# Designing a nanobody against a Paenibacillus helix-turn-helix protein

The target is an HTH cro/C1-type domain-containing protein from Paenibacillus, possibly just one domain of it. The binding site spans helices and loops near its N-terminus and a helical patch further along the chain.

Target sequence: MKNNLQFLIESNKINITNMSKELRVSRGSIYRVMNGGVPSAELLLKISTYFKKDAREIFFIPDVRQIAR

Starting nanobody: QVKLEESGGGSVQTGGSLRLTCAASGRTFSLKYMGWFRQAPGKEREFVSGINADGDPTGYADSVKGRFTISRDNAKNTVDLQMNSLKPEDTAIYYCAAKTNNYGQFYRDPDTYWGQGTQVTVSS

The predicted pose of the binder on its target:
């Protein structure tokens, strides 16, 4: 699933270990999504809440117009 | 290992365009996430844009959105940054960066490969 998670992590200088602890997910789950893996619904919501962004600002669904905030 | 060399920098006037190229050599089959950073005099290094191994851009700094385009050619092992509508604020040394695994980020990671940088100067 195309997303900008890796960009958000880099641009905000996020410590991935701390993020994984705060979200109560494995570091591997975060890396998998950074590299284009499809998140579970729970992980998607956790990421959206973590960055305070609508999930459609982070994840891009084919054939659906994306709306930037 | 991997070596990165930037080219395409130079001086242009406001409104001009430049295309930066980062050429990778060595064990290029291991290249994963790549990106461009820039550092203006007296400022911290800023992440400009990144691109994944499949050639999909993953984002742009707000200050360059709509003006800069990152692209990647895995056959040539190059990553380009097309910079249009340049402003004096874009003046900086531009650095190419690369990872050779899927486990990490550029920030504070000693396993990151960096180019030597190329100067971009935009005059009024």
């Amino acid at each position: 699933m195309k997303n900008n998670l890796q960009f958000l992590i880099e641009s905000n200088k996020i410590n991935i270990t701390n993020m994984s602890k705060e979200l109560r997910v494995s570091r591997g789950s975060i890396y998998r999504v950074m590299n284009g893996g499809v998140p579970s619904a729970e992980l998607l919501l956790k990421i959206s809440t973590y960055f305070k962004k609508d999930a459609r600002e982070i994840f891009f669904i084919p054939d659906v117009r994306q709306i930037a905030r | 290992q991997v070596k990165l060399e930037e080219s395409g920098g130079g001086s242009v006037q406001t409104g001009g365009s430049l295309r930066l190229t980062c050429a990778a050599s060595g064990r290029t089959f291991s290249l994963k996430y790549m990106g461009w950073f820039r550092q203006a005099p007296g400022k911290e290094r800023e992440f400009v844009s990144g691109i994944n191994a499949d050639g999909d851009p993953t984002g742009y700094a707000d200050s360059v959105k709509g003006r800069f385009t990152i692209s990647r050619d895995n056959a040539k092992n190059t990553v380009d940054l097309q910079m249009n509508s340049l402003k004096p604020e874009d003046t900086a040394i531009y650095y190419c960066a690369a990872k050779t695994n899927n486990y990490g980020q550029f920030y504070r990671d000693p396993d990151t490969y960096w180019g030597q940088g190329t100067q971009v100067t935009v005059s009024s």

Numbering is sequential along each chain and follows no antibody scheme. All structures and binding effects here are computed, and however plausible, none has been measured.

Initially, the nanobody's CDR3 lies against target Glu10, Lys13, Ile14, Ile16, Tyr31 and Asn35, while framework Glu44 forms a salt bridge with target Lys13. Every substitution is in the nanobody, and each candidate is made from and compared with the reference, the best design so far.

## CDR2 and the middle of CDR3

What does Gly59→Met do at a CDR2 position that only grazes target Phe7? Predicted affinity decreases sharply, and the candidate has no reliable binding pose. Glycine has no side chain, so it may permit a close approach that a long methionine obstructs.

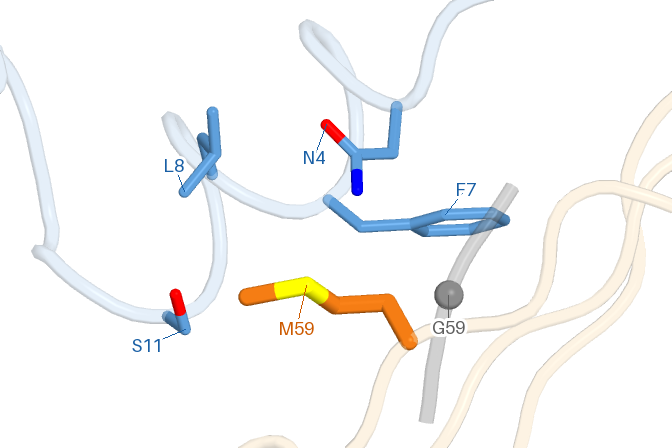
Gly59→Met near target Asn4, Phe7, Leu8 and Ser11, with the old side chain gray, the new one orange and target residues blue, as in all the close-ups. Dashes in these pictures mark polar contacts in a single prediction; the text goes by what most predictions agree on, which may be fewer bonds.

How does Asn102→Ile + Gln105→Phe fare, when Asn102 rests against target Asn35 with a backbone hydrogen bond, and Gln105 contacts target Ile16 and hydrogen-bonds to the backbone of target Ile14? There is a large decrease in predicted affinity, with no dependable placement on the target. Two polar amides become hydrophobic groups, which may cost hydrogen bonding, but this candidate cannot separate their effects.

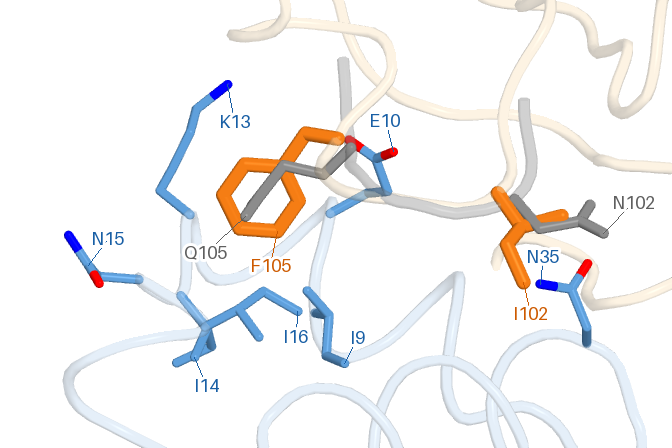
Asn102→Ile + Gln105→Phe, with target residues including Ile14, Ile16 and Asn35.

What about Phe106→Arg, at a residue that lies against target Glu10 and hydrogen-bonds to it through the backbone? Predicted affinity decreases steeply, and no convincing complex emerges. Arginine beside glutamate looks attractive on paper, but the ring's shape probably matters more here than a possible charge pair.

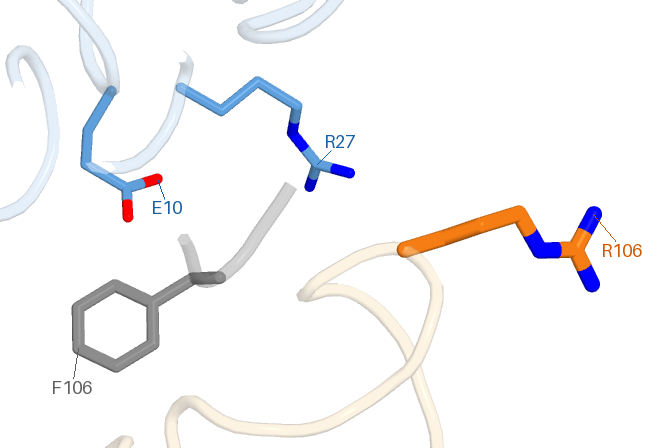
Phe106→Arg overlaid on the reference pose, with target Glu10 and Arg27.

Does Gly59→Pro suit the spot where glycine skims target Phe7? Predicted affinity decreases, and the binding pose becomes uncertain. Proline adds bulk and restricts the backbone, and either could disturb a position that seems to depend on glycine's smallness or flexibility.

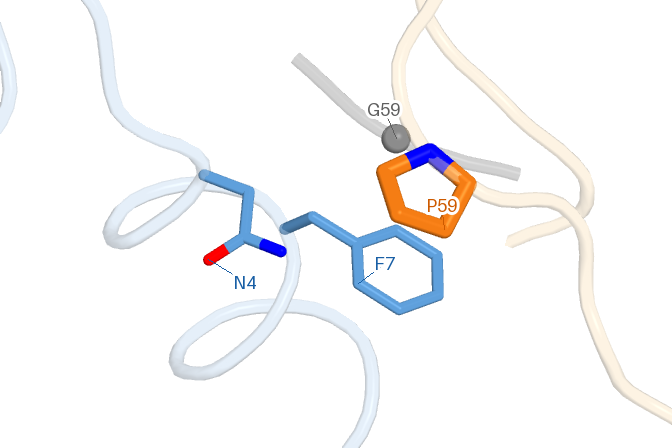
Gly59→Pro beside target Asn4 and Phe7.

What follows from Thr58→Asn, where the threonine lightly touches target Asn3, Asn4 and Phe7? The result is a decrease in predicted affinity, without a trustworthy pose. Such faint contacts explain little, though threonine's particular combination of branching and a hydroxyl may matter.

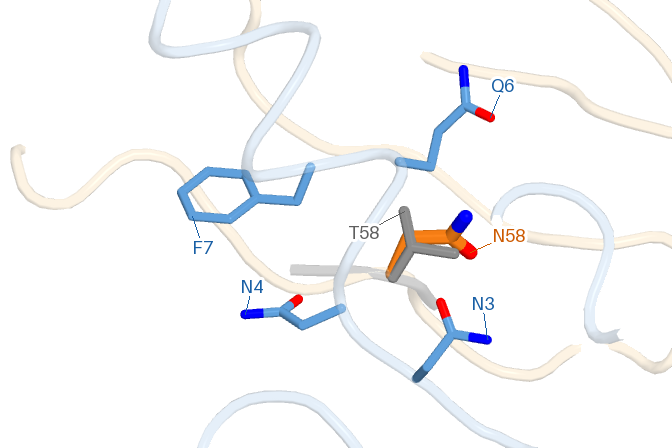
Thr58→Asn with target Asn3, Asn4, Gln6 and Phe7.

## The patch around target Gln6 and Tyr31

What happens with Tyr33→His + Gly104→Ile, given that Tyr33 in CDR1 leans on target Gln6 and Gly104 only brushes target Gln6, Tyr31 and Met34? Predicted affinity increases, and this candidate becomes the reference. Ile104 nestles against target Tyr31, Met34 and Asn35 and makes a backbone hydrogen bond to target Gln6, while His33 just reaches target Asn35. Isoleucine plausibly fills a partly hydrophobic space that glycine leaves empty, although this candidate alone cannot assign the credit.

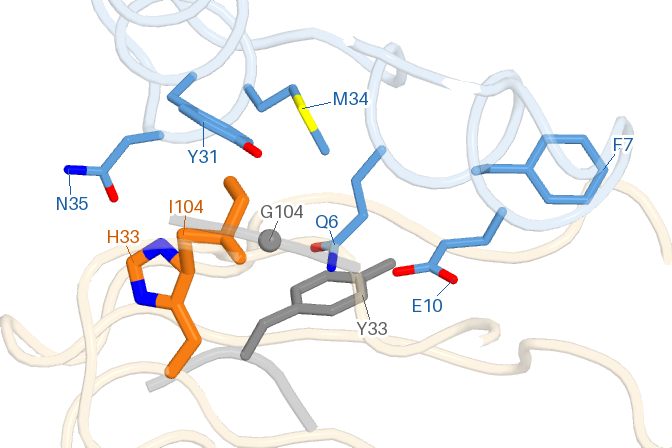
Tyr33→His + Gly104→Ile, with target residues including Gln6, Tyr31, Met34 and Asn35.

## CDR3 and CDR2 along the target's first helix

Does the charge reversal Arg108→Asp matter, when the arginine has no lasting contact with the target? Predicted affinity is essentially unchanged, and the reference keeps Arg108. Aspartate makes no persistent contact either, which probably explains the indifference.

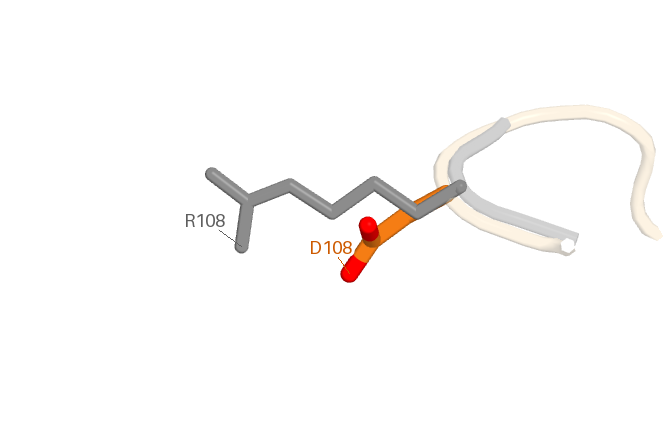
Arg108→Asp, with no target residue close enough to be drawn.

What is the effect of Phe106→Asn on the residue that meets target Glu10 through packing and a backbone hydrogen bond? Predicted affinity decreases greatly, and no binding arrangement is credible. Asparagine could in principle keep the backbone bond, so the loss points toward the phenyl ring.

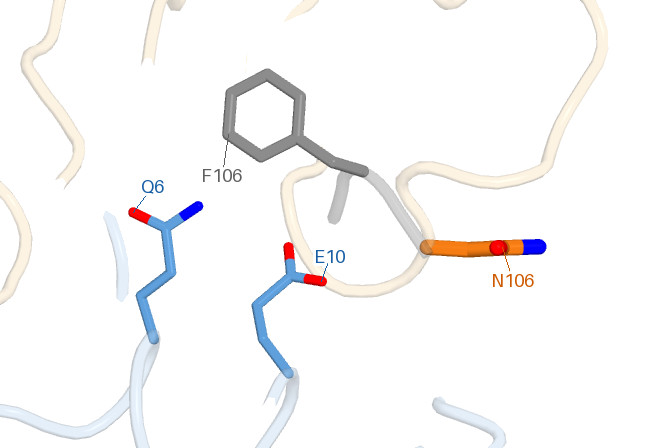
Phe106→Asn superimposed on the reference pose, with target Gln6 and Glu10.

How do Gly50→Pro + Gly59→Ser behave together, replacing glycines that now skim target Gln6 and target Asn3 and Asn4, respectively? A large decrease in predicted affinity follows. Pro50 still only grazes target Gln6, Ser59 lies against target Phe7, and CDR3 gains contacts with target Gln6, Glu10 and Asn35. However, nanobody Asn52 loses its hydrogen bonds to target Asn35, and Thr58 loses its bond to target Gln6. The pair appears to unsettle CDR2, though neither substitution can be singled out.

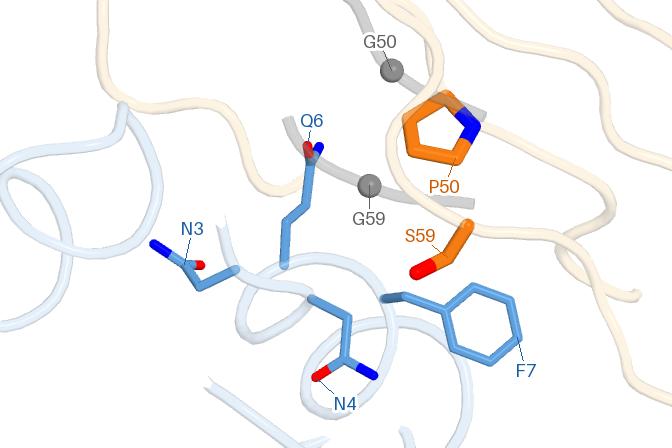
Gly50→Pro + Gly59→Ser near target Asn3, Asn4, Gln6 and Phe7.

What does Gln105→Ile do, where glutamine sits against target Ile9 and Ile16 and hydrogen-bonds to the backbone of target Ile14? Predicted affinity decreases. Ile105 contacts target Ile16 and Met34, but the hydrogen bond is gone. Even among hydrophobic neighbors, a backbone group needs a polar partner, and glutamine's amide seems worth more than a greasier side chain.

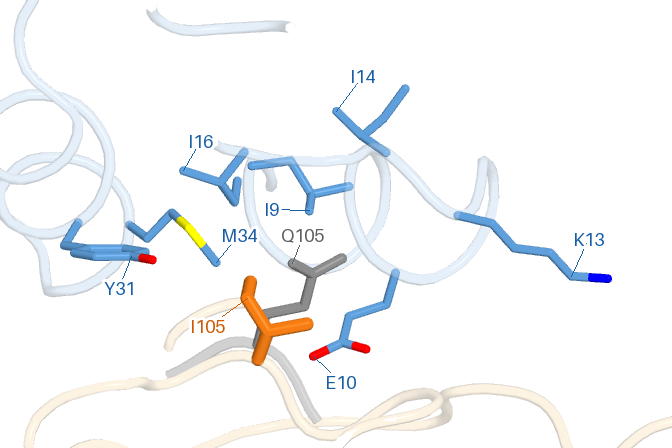
Gln105→Ile, with target residues including Ile9, Ile14, Ile16 and Met34.

And Gly59→Ser + Asn102→Asp, with Gly59 faintly touching target Asn3 and Asn4, and Asn102 now only brushing target Tyr31? This pair decreases predicted affinity. Ser59 lies against target Gln6 and Phe7 and hydrogen-bonds to target Asn4 and the backbone of target Phe7, while nanobody Asp62 also bonds to target Asn4. Asp102 has no stable contact, and nanobody Asn52 loses its bond to the backbone of target Asn35. That bond disappears in both Ser59 candidates, hinting at a shifted CDR2, but serine is never tested alone.

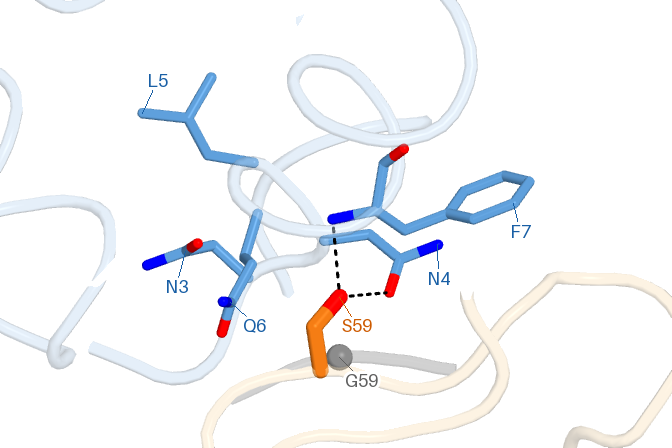
Gly59→Ser with target Asn3, Asn4, Leu5, Gln6 and Phe7.

## CDR3 near target Glu10 and Lys13

What comes of Tyr107→Glu, where the tyrosine rests on target Lys13 and makes a backbone hydrogen bond to target Glu10? An increase in predicted affinity makes this candidate the reference. Glu107 keeps the backbone bond and gives up the lysine contact, while nanobody Arg108 now settles against target Lys13 and Asn15. Removing the ring may let the loop reposition. A negative charge near lysine could also help, but Glu107 shows no salt bridge.

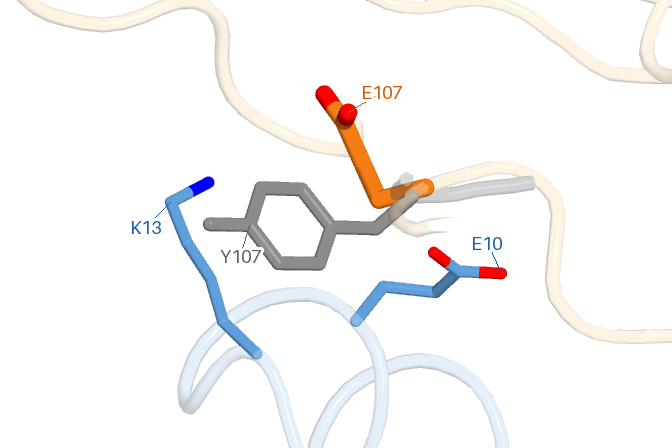
Tyr107→Glu beside target Glu10 and Lys13.

How does Phe106→Tyr compare, now that the phenylalanine lies against both target Gln6 and Glu10 and retains its backbone bond to the latter? Predicted affinity decreases heavily, with no well-defined pose. The only addition is a hydroxyl, suggesting that the ring's surroundings lack either room or a partner for it.

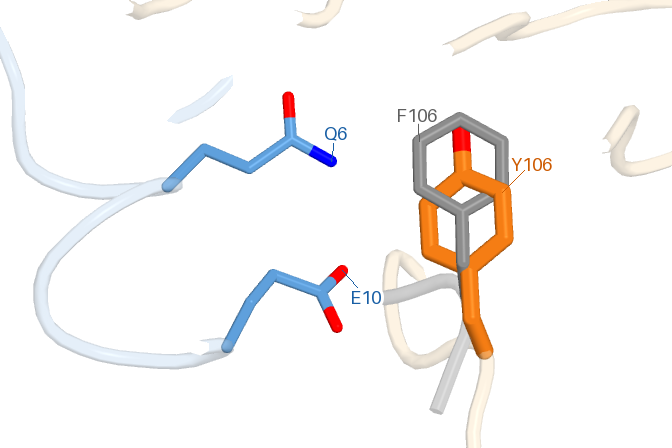
Phe106→Tyr placed on the reference pose, with target Gln6 and Glu10.

What does Phe106→Leu make of the same contacts with target Gln6 and Glu10? The decrease in predicted affinity is large, and the complex cannot be modelled reliably. Leucine is hydrophobic but smaller and not flat, so the position seems to require phenylalanine's shape as well as its nonpolar character.

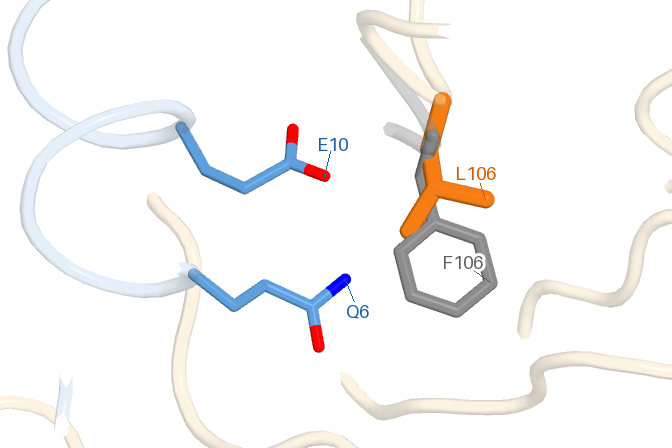
Phe106→Leu overlaid on the reference pose, with target Gln6 and Glu10.

What does Gln105→Phe do alone, replacing the residue that touches target Ile9 and Ile16 and bonds to the backbone of target Ile14? Predicted affinity decreases drastically, leaving no secure pose. Like isoleucine, phenylalanine cannot supply the side-chain hydrogen bond, and its greater bulk may add crowding. This substitution could be enough to account for the earlier result with Asn102→Ile.

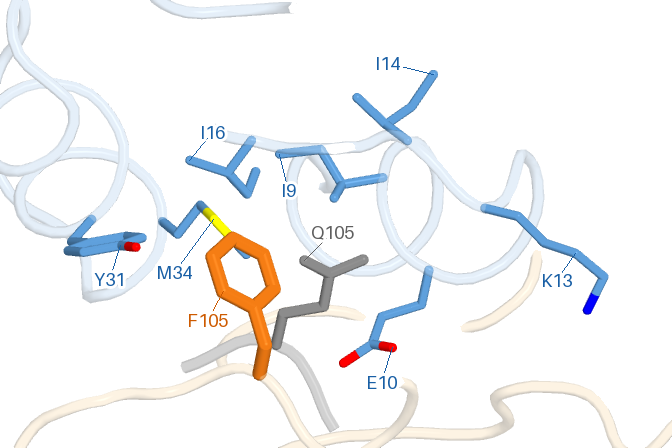
Gln105→Phe, with target residues including Ile9, Ile14 and Ile16.

## Contacts with target Gln6, Tyr31 and Asn35

What is the consequence of Thr58→Val, given that the threonine now hydrogen-bonds to target Gln6? Predicted affinity decreases by a wide margin. Val58 lacks that bond and lies against target Asn35, while nanobody Phe37 gains a contact with target Glu10. Valine has nearly threonine's shape, which implicates the missing hydroxyl. The earlier asparagine result suggests that polarity alone is also insufficient.

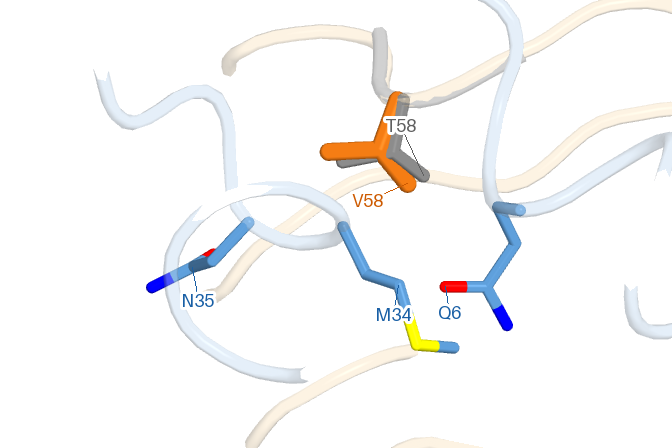
Thr58→Val with target Gln6, Met34 and Asn35.

How does Tyr103→Asn + Phe106→Ile turn out, when Tyr103 rests on target Tyr31, and Phe106 contacts target Gln6 and Glu10 with a backbone bond to the latter? Predicted affinity decreases sharply, and the nanobody finds no clear position. Two aromatic contacts are removed at once. The sensitivity of position 106 could explain the whole loss, so the importance of Tyr103 remains open.

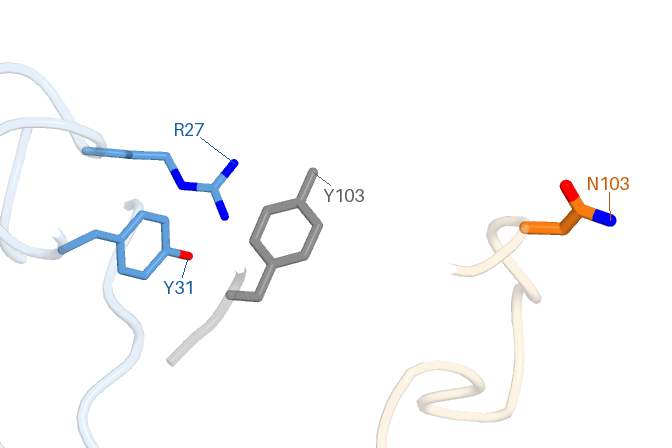
Tyr103→Asn superimposed on the reference pose, with target Arg27 and Tyr31.

What happens with His33→Tyr, a return to the starting residue where histidine now lies against target Asn35? Predicted affinity increases, and the candidate becomes the reference. Tyr33 contacts the same asparagine, so the contacts do not explain the gain, though a larger ring may cover it better. The result suggests that Ile104 drove the earlier improvement and that His33 was a handicap.

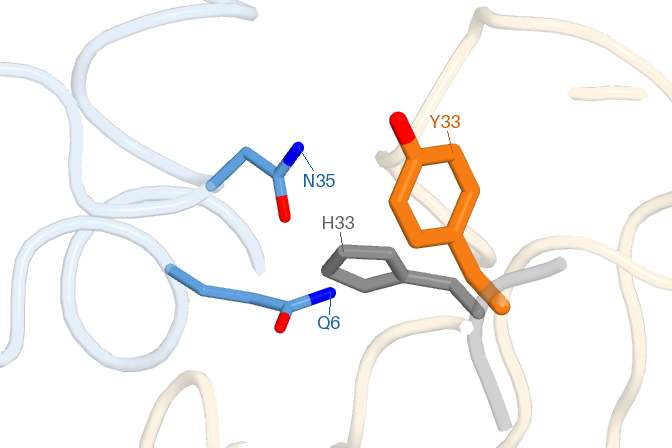
His33→Tyr near target Gln6 and Asn35.

## What this target wants from a binder

The best design overall carries just Gly104→Ile + Tyr107→Glu relative to the start. Its predicted affinity is much higher, and its interface is modelled with confidence.

Final nanobody: QVKLEESGGGSVQTGGSLRLTCAASGRTFSLKYMGWFRQAPGKEREFVSGINADGDPTGYADSVKGRFTISRDNAKNTVDLQMNSLKPEDTAIYYCAAKTNNYIQFERDPDTYWGQGTQVTVSS

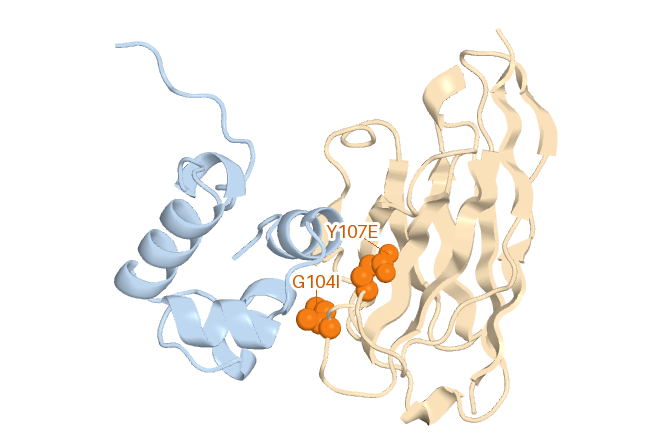
The whole final complex, with the target pale blue, the nanobody pale orange and side chains that differ from the start as orange spheres.

The predictions favor a CDR3 with a distinct job for each central residue. Ile104 provides a hydrophobic side chain against target Tyr31, Met34 and Asn35. Gln105 reaches past target Ile9 and Ile16 to offer a polar tip to the backbone of target Ile14. Phe106 supplies an unmodified aromatic ring against target Gln6 and Glu10. At 107, glutamate is preferred to tyrosine, keeping the backbone bond to target Glu10 while Arg108 meets target Lys13 and Asn15.

Outside CDR3, the predictions favor Thr58 with its hydroxyl bonded to target Gln6, glycine at 59, and tyrosine over histidine at 33. Other nanobody contacts in the model are never tested alone: Tyr103 on target Tyr31, Asn52 bonded to target Asn35, Glu44 paired with target Lys13, Tyr60 backbone-bonded to target Asn4, and Phe47, Ala61 and Asp62 around target Phe7.

The changes to avoid, by these predictions, are hydrophobic replacements for Gln105 or Thr58, added bulk or rigidity at Gly59, and even conservative substitutions of Phe106. New contacts are best weighed against the hydrogen bonds they displace, since several candidates gain contacts and still lose predicted affinity.